Side-chain preferences of a minibinder against a Flavobacteriaceae TonB-like protein

The surface that the binder covers on its target, a TonB-like protein from Flavobacteriaceae, comprises a helix, the loop that follows it, and a strand leading into the C-terminus. The binder, a helical protein of 72 residues, meets this surface mainly through its first two helices and the loop between them. All structures and binding outcomes described here are computational predictions, and none comes from an experiment.

Target sequence: MTKIFILLLLFSNLAISQVDSEIKYFKDKYGKTEVESGPYMLEIKKINDSVTNHTFSKTKKGQKIWSKSYLGKQPYGLWTRYDKKGNIESTRDYNFTLKYGEFIPENAIRYWELGTATQSDPNNEKIQQHIIKHFRYPEIAVENGTEGRVTVQFTIDENGKVDNLSITEGADILLDTECFAIMNSLKQLEPYKKNGQSVVVYKTIPITFRLK

Starting binder sequence: MTLEDLEELFKRLIEELESGKFDFSEFAPEFKISELAAIQNSDQSEEEKEKLKKFVREQMEKVEKIIKENNE

Modelled complex:
Amino acid sequence: MTKIFILLLLFSNLAISQVDSEIKYFKDKYGKTEVESGPYMLEIKKINDSVTNHTFSKTKKGQKIWSKSYLGKQPYGLWTRYDKKGNIESTRDYNFTLKYGEFIPENAIRYWELGTATQSDPNNEKIQQHIIKHFRYPEIAVENGTEGRVTVQFTIDENGKVDNLSITEGADILLDTECFAIMNSLKQLEPYKKNGQSVVVYKTIPITFRLK
Amino acid sequence: MTLEDLEELFKRLIEELESGKFDFSEFAPEFKISELAAIQNSDQSEEEKEKLKKFVREQMEKVEKIIKENNE
């Protein structure tokens, strides 16, 4: 296998120069202390001029810890984390195009237009728990000291499907990307009713990134 | 929702608040009300509801304290 792989690379050297991998070793499982040789390995593979794939693993057995792709500096593709048994523990999906502005159907109404404004919205618990569980401050944004408040908007249709996701107030492309990723992974909520009929409701949710 | 689920949720929330990288202050009052209401309206026994509500109230006291300290 290795001999065949090396041979293929040699036959296409002019084309292969953009497929090179960079390998770094780390002392710790968080990738903070780089060493010449160590128990943790980061492979950075150029897929093309714009896209890289980063794979963090244990050096000895090659057991993957996480895999992350980037388009330039932006998260890209399907980020994956693995448990100690090698099974997928979690994913984070960046396969989307950011949408800015308002994409609300004419038949959509606000929660308070249901005539239940004094009652607690049954979906707020689910939305807030979802944000708590999936919140991520981008490392590059931390390094750059980038803060901001991103406002996302979406609909809950007659079947409870979450759709029409957009950013109505952005702060920074990296923060906007994370907020979109969070809300894009929330697919289903409880449908709303008005006078016994299912209706389309829209919501606007702020998410705030702050550095202490 | 089990006690274990709530324990994991609040552990993560407190960690993010203590890191100073997440501002939950706009959501905290409504979150507390929504969690307590969901527990009260569940199919669980009254004993289990009181146990879960007590846990939520205790955790929200910690959350509110951290938010206040962060906002000074």
């Amino acid at each position: 296998m290795t001999k065949i792989f090396i041979l293929l690379l040699l036959f296409s050297n002019l084309a292969i120069s953009q497929v090179d991998s960079e390998i770094k070793y780390f002392k710790d499982k968080y990738g903070k202390t780089e060493v010449e040789s160590g128990p943790y390995m980061l492979e950075i593979k150029k897929i093309n001029d714009s896209v890289t794939n980063h794979t963090f693993s244990k050096t000895k057995k090659g057991q993957k810890i996480w895999s992350k792709s980037y388009l330039g500096k932006q998260p890209y593709g399907l980020w994956t984390r693995y448990d100690k048994k090698g099974n997928i523990e979690s994913t984070r999906d960046y396969n989307f195009t950011l949408k800015y502005g308002e994409f609300i159907p004419e038949n959509a109404i606000r929660y308070w237009e249901l005539g239940t404004a004094t009652q607690s919205d049954p979906n707020n618990e689910k939305i807030q728990q979802h944000i708590i569980k999936h919140f991520r401050y981008p490392e590059i944004a931390v390094e750059n000291g980038t803060e901001g408040r991103v406002t996302v908007q979406f609909t809950i249709d007659e079947n409870g499907k979450v759709d029409n996701l957009s950013i109505t107030e952005g702060a920074d492309i990296l923060l906007d990307t994370e907020c979109f990723a969070i809300m894009n992974s929330l697919k289903q909520l409880e449908p709303y009713k008005k006078n016994g009929q299912s209706v389309v409701v829209y919501k606007t949710i702020p998410i705030t990134f702050r550095l202490k | 929702m089990t006690l274990e689920d709530l324990e994991e949720l609040f552990k993560r929330l407190i960690e993010e608040l203590e890191s100073g990288k997440f501002d939950f202050s706009e959501f905290a009052p409504e979150f507390k009300i929504s969690e307590l209401a969901a527990i009260q309206n569940s199919d669980q026994s009254e004993e289990e509801k009181e146990k879960l509500k007590k846990f939520v109230r205790e955790q929200m006291e910690k959350v509110e304290k951290i938010i206040k300290e962060n906002n000074e």

Each trial makes one swap in the binder and compares the result with the baseline, meaning the best design up to that point.

1. The swap F27->Q replaces a phenylalanine in the second helix that rests against target Q128, I205 and P206. Introduced into the baseline, it produces a large gain in predicted binding and is carried forward. The glutamine still touches Q128 and forms a hydrogen bond to the backbone of P206, while binder S34 gains a hydrogen bond to target N124. An amide probably suits this site because it can satisfy a backbone group of the strand, which a phenyl ring cannot.

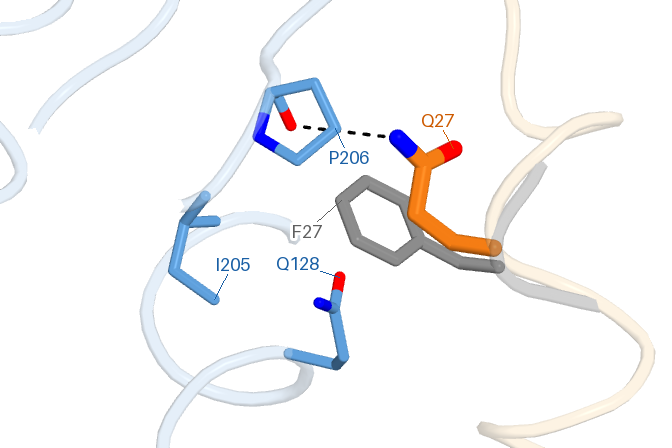
F27->Q beside target Q128, I205 and P206, with the old side chain in gray, the new one in orange and target residues in blue. These views use one predicted model apiece and draw its polar contacts as dashes; a bond that most other predictions lack is treated as absent in the text.

2. E35->D shortens a second-helix glutamate that lies against the like-charged target E125 and hydrogen-bonds to target Q129. The variant's engagement with the target likely fades sharply. No reliable bound arrangement emerges, but aspartate may retain the repulsion while losing the reach needed for the hydrogen bond.

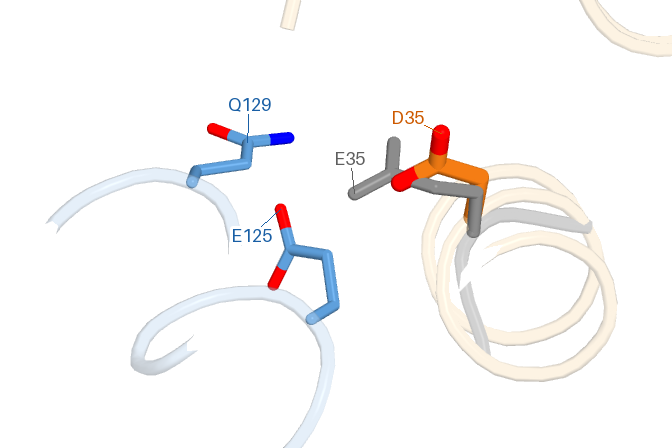
E35->D, overlaid on the baseline pose, with target E125 and Q129.

3. E26->I replaces a loop glutamate that forms a salt bridge with target R149 and touches target P206. The binder bearing it is predicted to engage the target far less tightly than the baseline does. Isoleucine only grazes R149, and binder R12 loses contact with target K133. Removal of the charge pair is the likeliest cause.

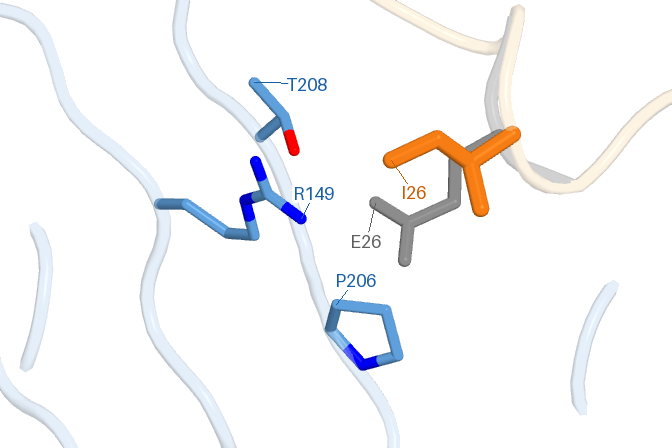
E26->I with target R149, P206 and T208.

4. K21->L alters a loop lysine that lies across target Y137 and V142. In this variant, modelled recognition of the target is poorer. Leucine keeps the contact with Y137 but not with V142, which suggests that the longer lysine is better able to span the two.

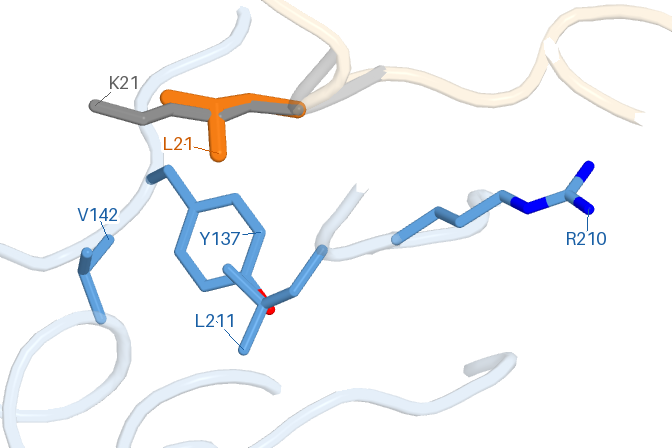
K21->L with target Y137, V142, R210 and L211.

5. E30->Q neutralizes a second-helix glutamate that sits against target N124. With this swap applied, computed binding is greatly reduced. The binder cannot be placed with confidence, and the original contact does not explain why the charge should matter.

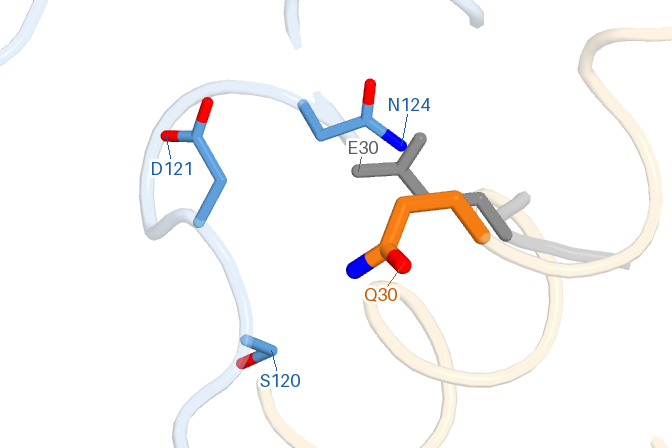
E30->Q with target S120, D121 and N124.

6. E30->D keeps the charge next to target N124 but shortens the side chain. The prediction suggests much poorer binding. The new residue makes a backbone hydrogen bond to N124, and binder K21 gains one to target R210. These contacts do not account for the loss, although both trials at this position together imply that length and charge each matter.

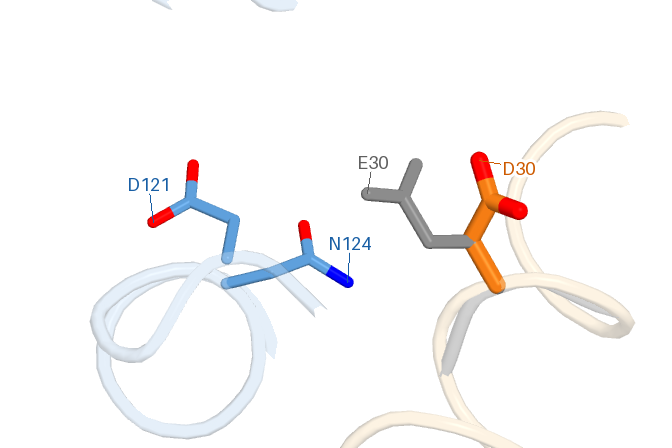
E30->D with target D121 and N124.

7. E16->D shortens a first-helix glutamate that only brushes target F135. Introduced into the baseline, it produces a large loss in predicted binding. The bound arrangement is too uncertain to interpret, though aspartate's low helix propensity could unsettle this part of the binder.

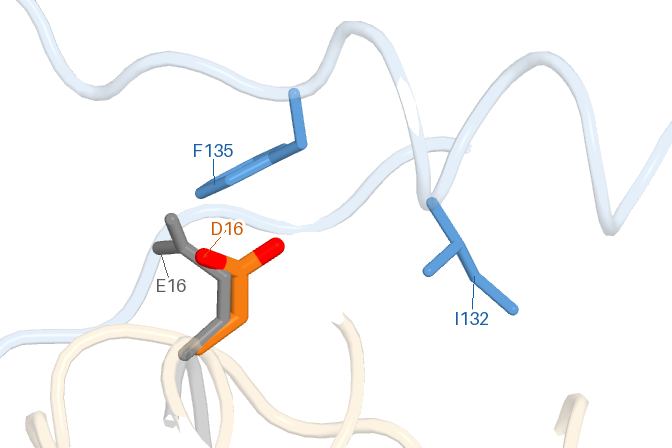
E16->D, overlaid on the baseline pose, with target I132 and F135.

8. F24->D puts an acid in place of a loop phenylalanine that leans on target I132. The variant's engagement with the target likely weakens greatly. No dependable placement is found, plausibly because a charged group is costly to bury against a hydrophobic side chain.

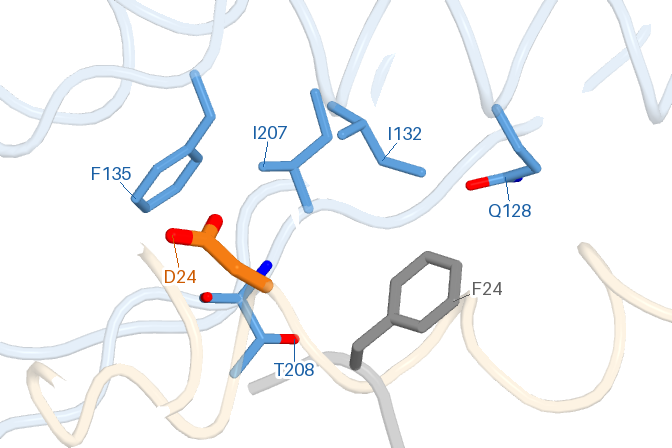
F24->D, overlaid on the baseline pose, with target Q128, I132, F135, I207 and T208.

9. E35->L replaces the glutamate that adjoins target E125 and hydrogen-bonds to target Q129. The binder bearing it is expected to engage the target more tightly, and it becomes the baseline. Leucine rests against E125 and gives up the hydrogen bond. Elsewhere, binder K21 gains a backbone hydrogen bond with target R210, and binder F24 and F31 reach target Q128 and E125, respectively. Relief of the repulsion, with packing preserved, probably outweighs the lost bond.

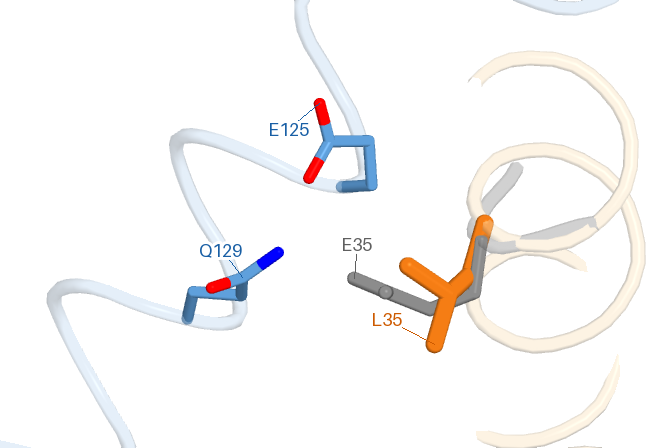
E35->L with target E125 and Q129.

10. F24->T exchanges the loop phenylalanine, now touching target Q128 and I132, for a small polar residue. Predicted recognition of the target is far poorer in this variant. Its position on the target is unresolved, but since threonine is neutral, loss of the large hydrophobic ring may be what it shares with the aspartate variant.

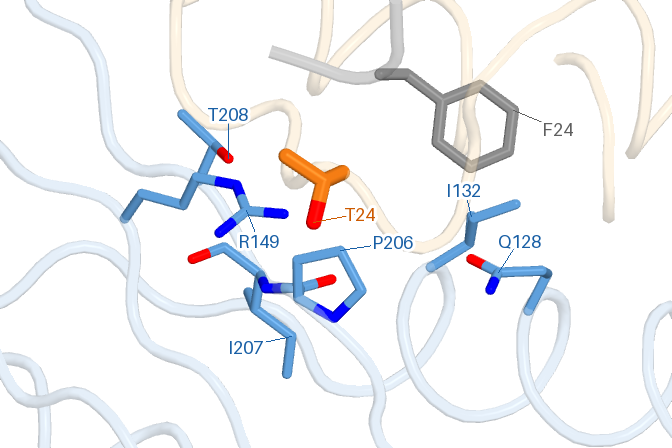
F24->T, overlaid on the baseline pose, with target Q128, I132, R149 and P206 to T208.

11. R12->F replaces a first-helix arginine that lies against target I132 and hydrogen-bonds to the backbone of I132 and F135. With this swap applied, binding is predicted to fall steeply. Phenylalanine touches only target K133, and the second helix loses contacts too, including a hydrogen bond from binder S34 to the backbone of target E125. Arginine probably anchors the binder by donating hydrogen bonds to carbonyls at the end of the target helix.

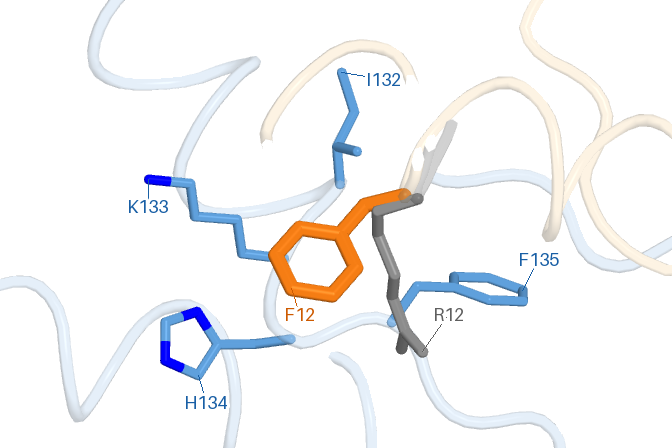
R12->F with target I132, K133, H134 and F135.

12. L35->H changes the leucine that rests on target E125. Modelling suggests much poorer binding. Histidine still touches E125 and restores the hydrogen bond to target Q129, and binder E30 gains one to target N124. However, binder R12 loses its bond to target F135, and the contacts that binder F24 and F31 gained in trial 9 disappear. Leucine thus appears to seat the surrounding residues better than a polar side chain does.

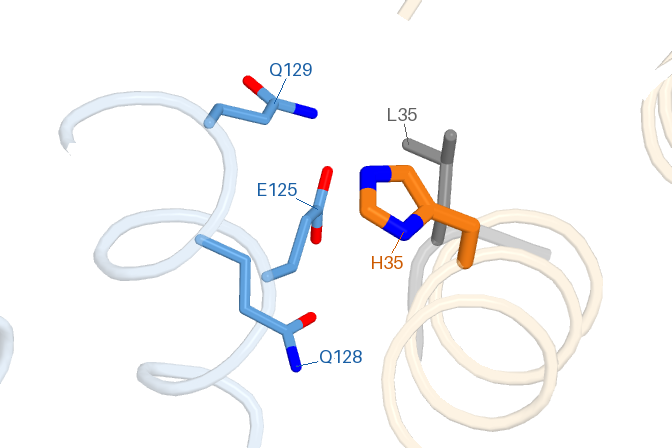
L35->H with target E125, Q128 and Q129.

13. K21->W replaces the lysine that spans target Y137 and V142 and pairs with the backbone of target R210. Introduced into the baseline, it produces a loss in computed binding. Tryptophan retains Y137 and the backbone bond but trades V142 for target L211. Leucine also loses V142, strengthening the inference that this contact is useful.

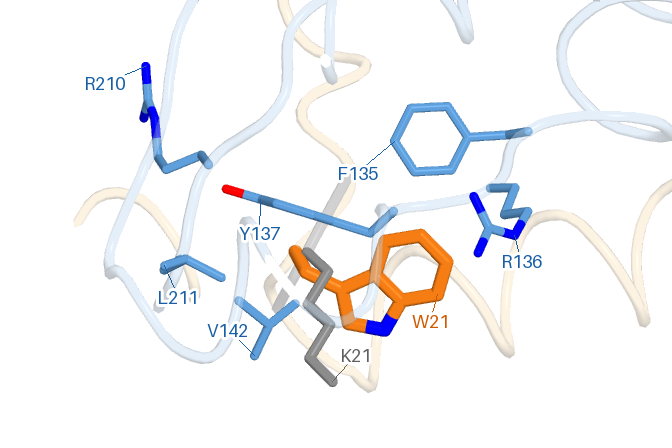
K21->W with target Y137, V142, R210 and L211.

14. N70->H alters a third-helix asparagine that scarcely reaches target K212. The variant's predicted engagement remains about steady, and the baseline is retained. Histidine does settle against K212, but a contact with this terminal side chain, which is probably mobile, seems to add little.

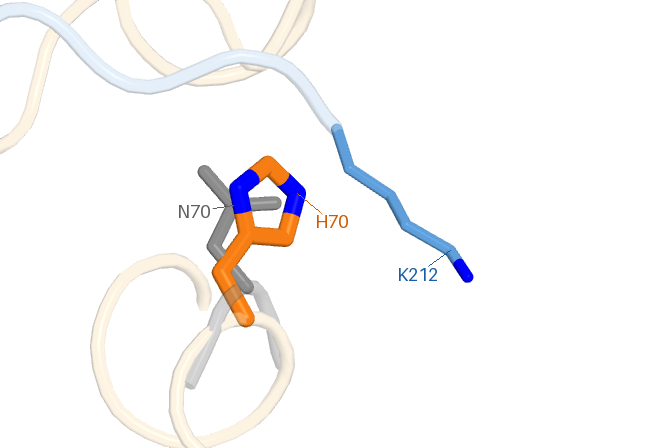
N70->H with target K212.

15. E16->I puts a hydrophobic residue in place of the glutamate at the edge of target F135. The binder bearing it is predicted to engage the target more tightly than the baseline does, and the swap is kept. Isoleucine contacts both I132 and F135 of the target, presumably covering a nonpolar patch that suits neither glutamate nor aspartate.

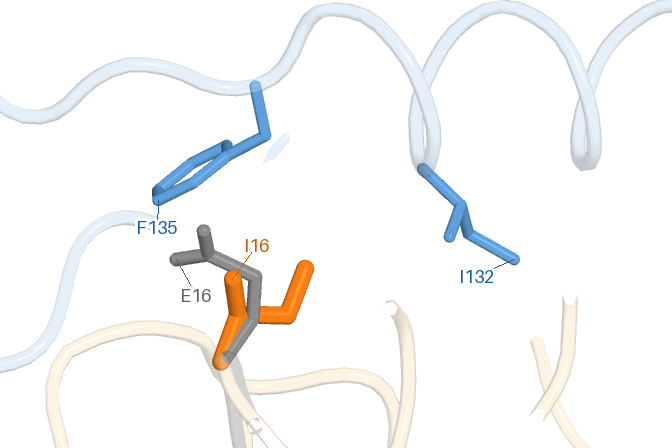
E16->I with target I132 and F135.

16. F31->N replaces a second-helix phenylalanine lying across target E125, Q128 and I132. In this variant, modelled recognition is far poorer. Asparagine keeps only Q128, while binder I16, F24 and E26 lose contact with target I132, Q128 and P206, respectively. The ring probably supports the fit well beyond its own site.

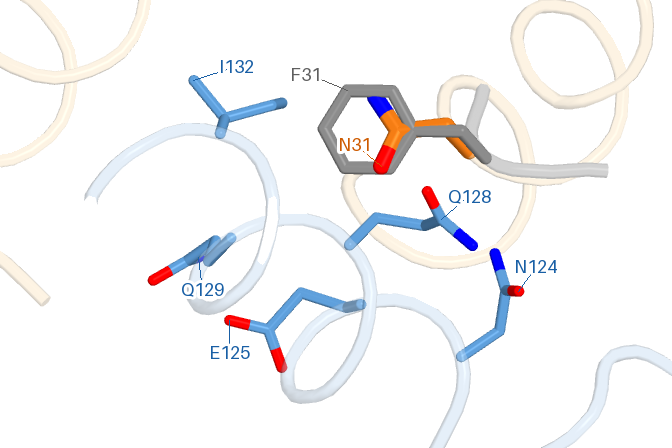
F31->N with target N124, E125, Q128, Q129 and I132.

17. F24->T, now made in the baseline carrying I16, removes the ring that touches target Q128 and I132. With it applied, expected binding is greatly reduced. Threonine hardly meets Q128, binder I16 parts from I132, and binder Q27 and E72 lose their hydrogen bonds to target P206 and K212, although Q27 now rests against P206. The nearby isoleucine apparently cannot compensate for the missing ring.

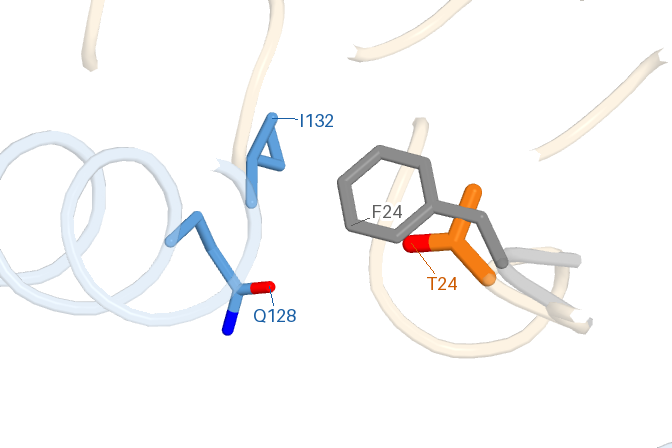
F24->T with target Q128 and I132.

The best design overall is that of trial 15, which combines F27->Q, E35->L and E16->I and is predicted to bind far better than the starting design.

Final binder sequence: MTLEDLEELFKRLIEILESGKFDFSEQAPEFKISLLAAIQNSDQSEEEKEKLKKFVREQMEKVEKIIKENNE

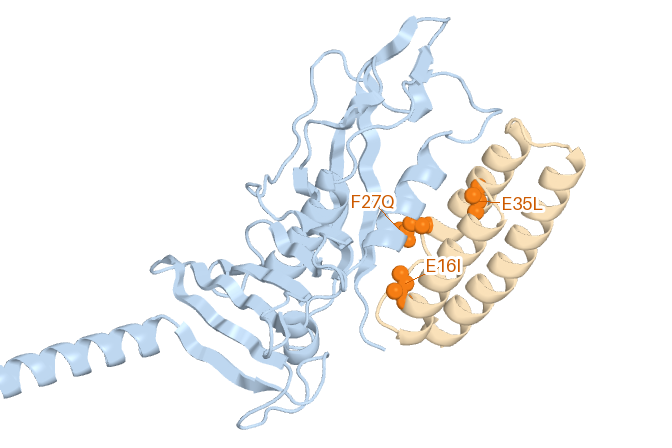
The final complex, with the target in pale blue, the binder in pale orange and the side chains that differ from the start as orange spheres.

The predictions favor a binder that covers the target helix around I132 with hydrophobic side chains: phenylalanines at binder positions 24 and 31, isoleucine at 16, and leucine at 35 beside target E125. Around these they favor specific polar partners, with binder R12 and Q27 hydrogen-bonding to the target backbone and binder E26 pairing with target R149. Lysine is preferred at 21, where it spans target Y137 and V142, and glutamate at 30, for reasons the contacts leave open. Position 70 appears indifferent to the one swap tried. The changes to avoid, by the same predictions, are small polar residues at 24 or 31, acids at 16 or 35, histidine at 35, hydrophobic replacements at 12, 21 or 26, and even conservative swaps at 30.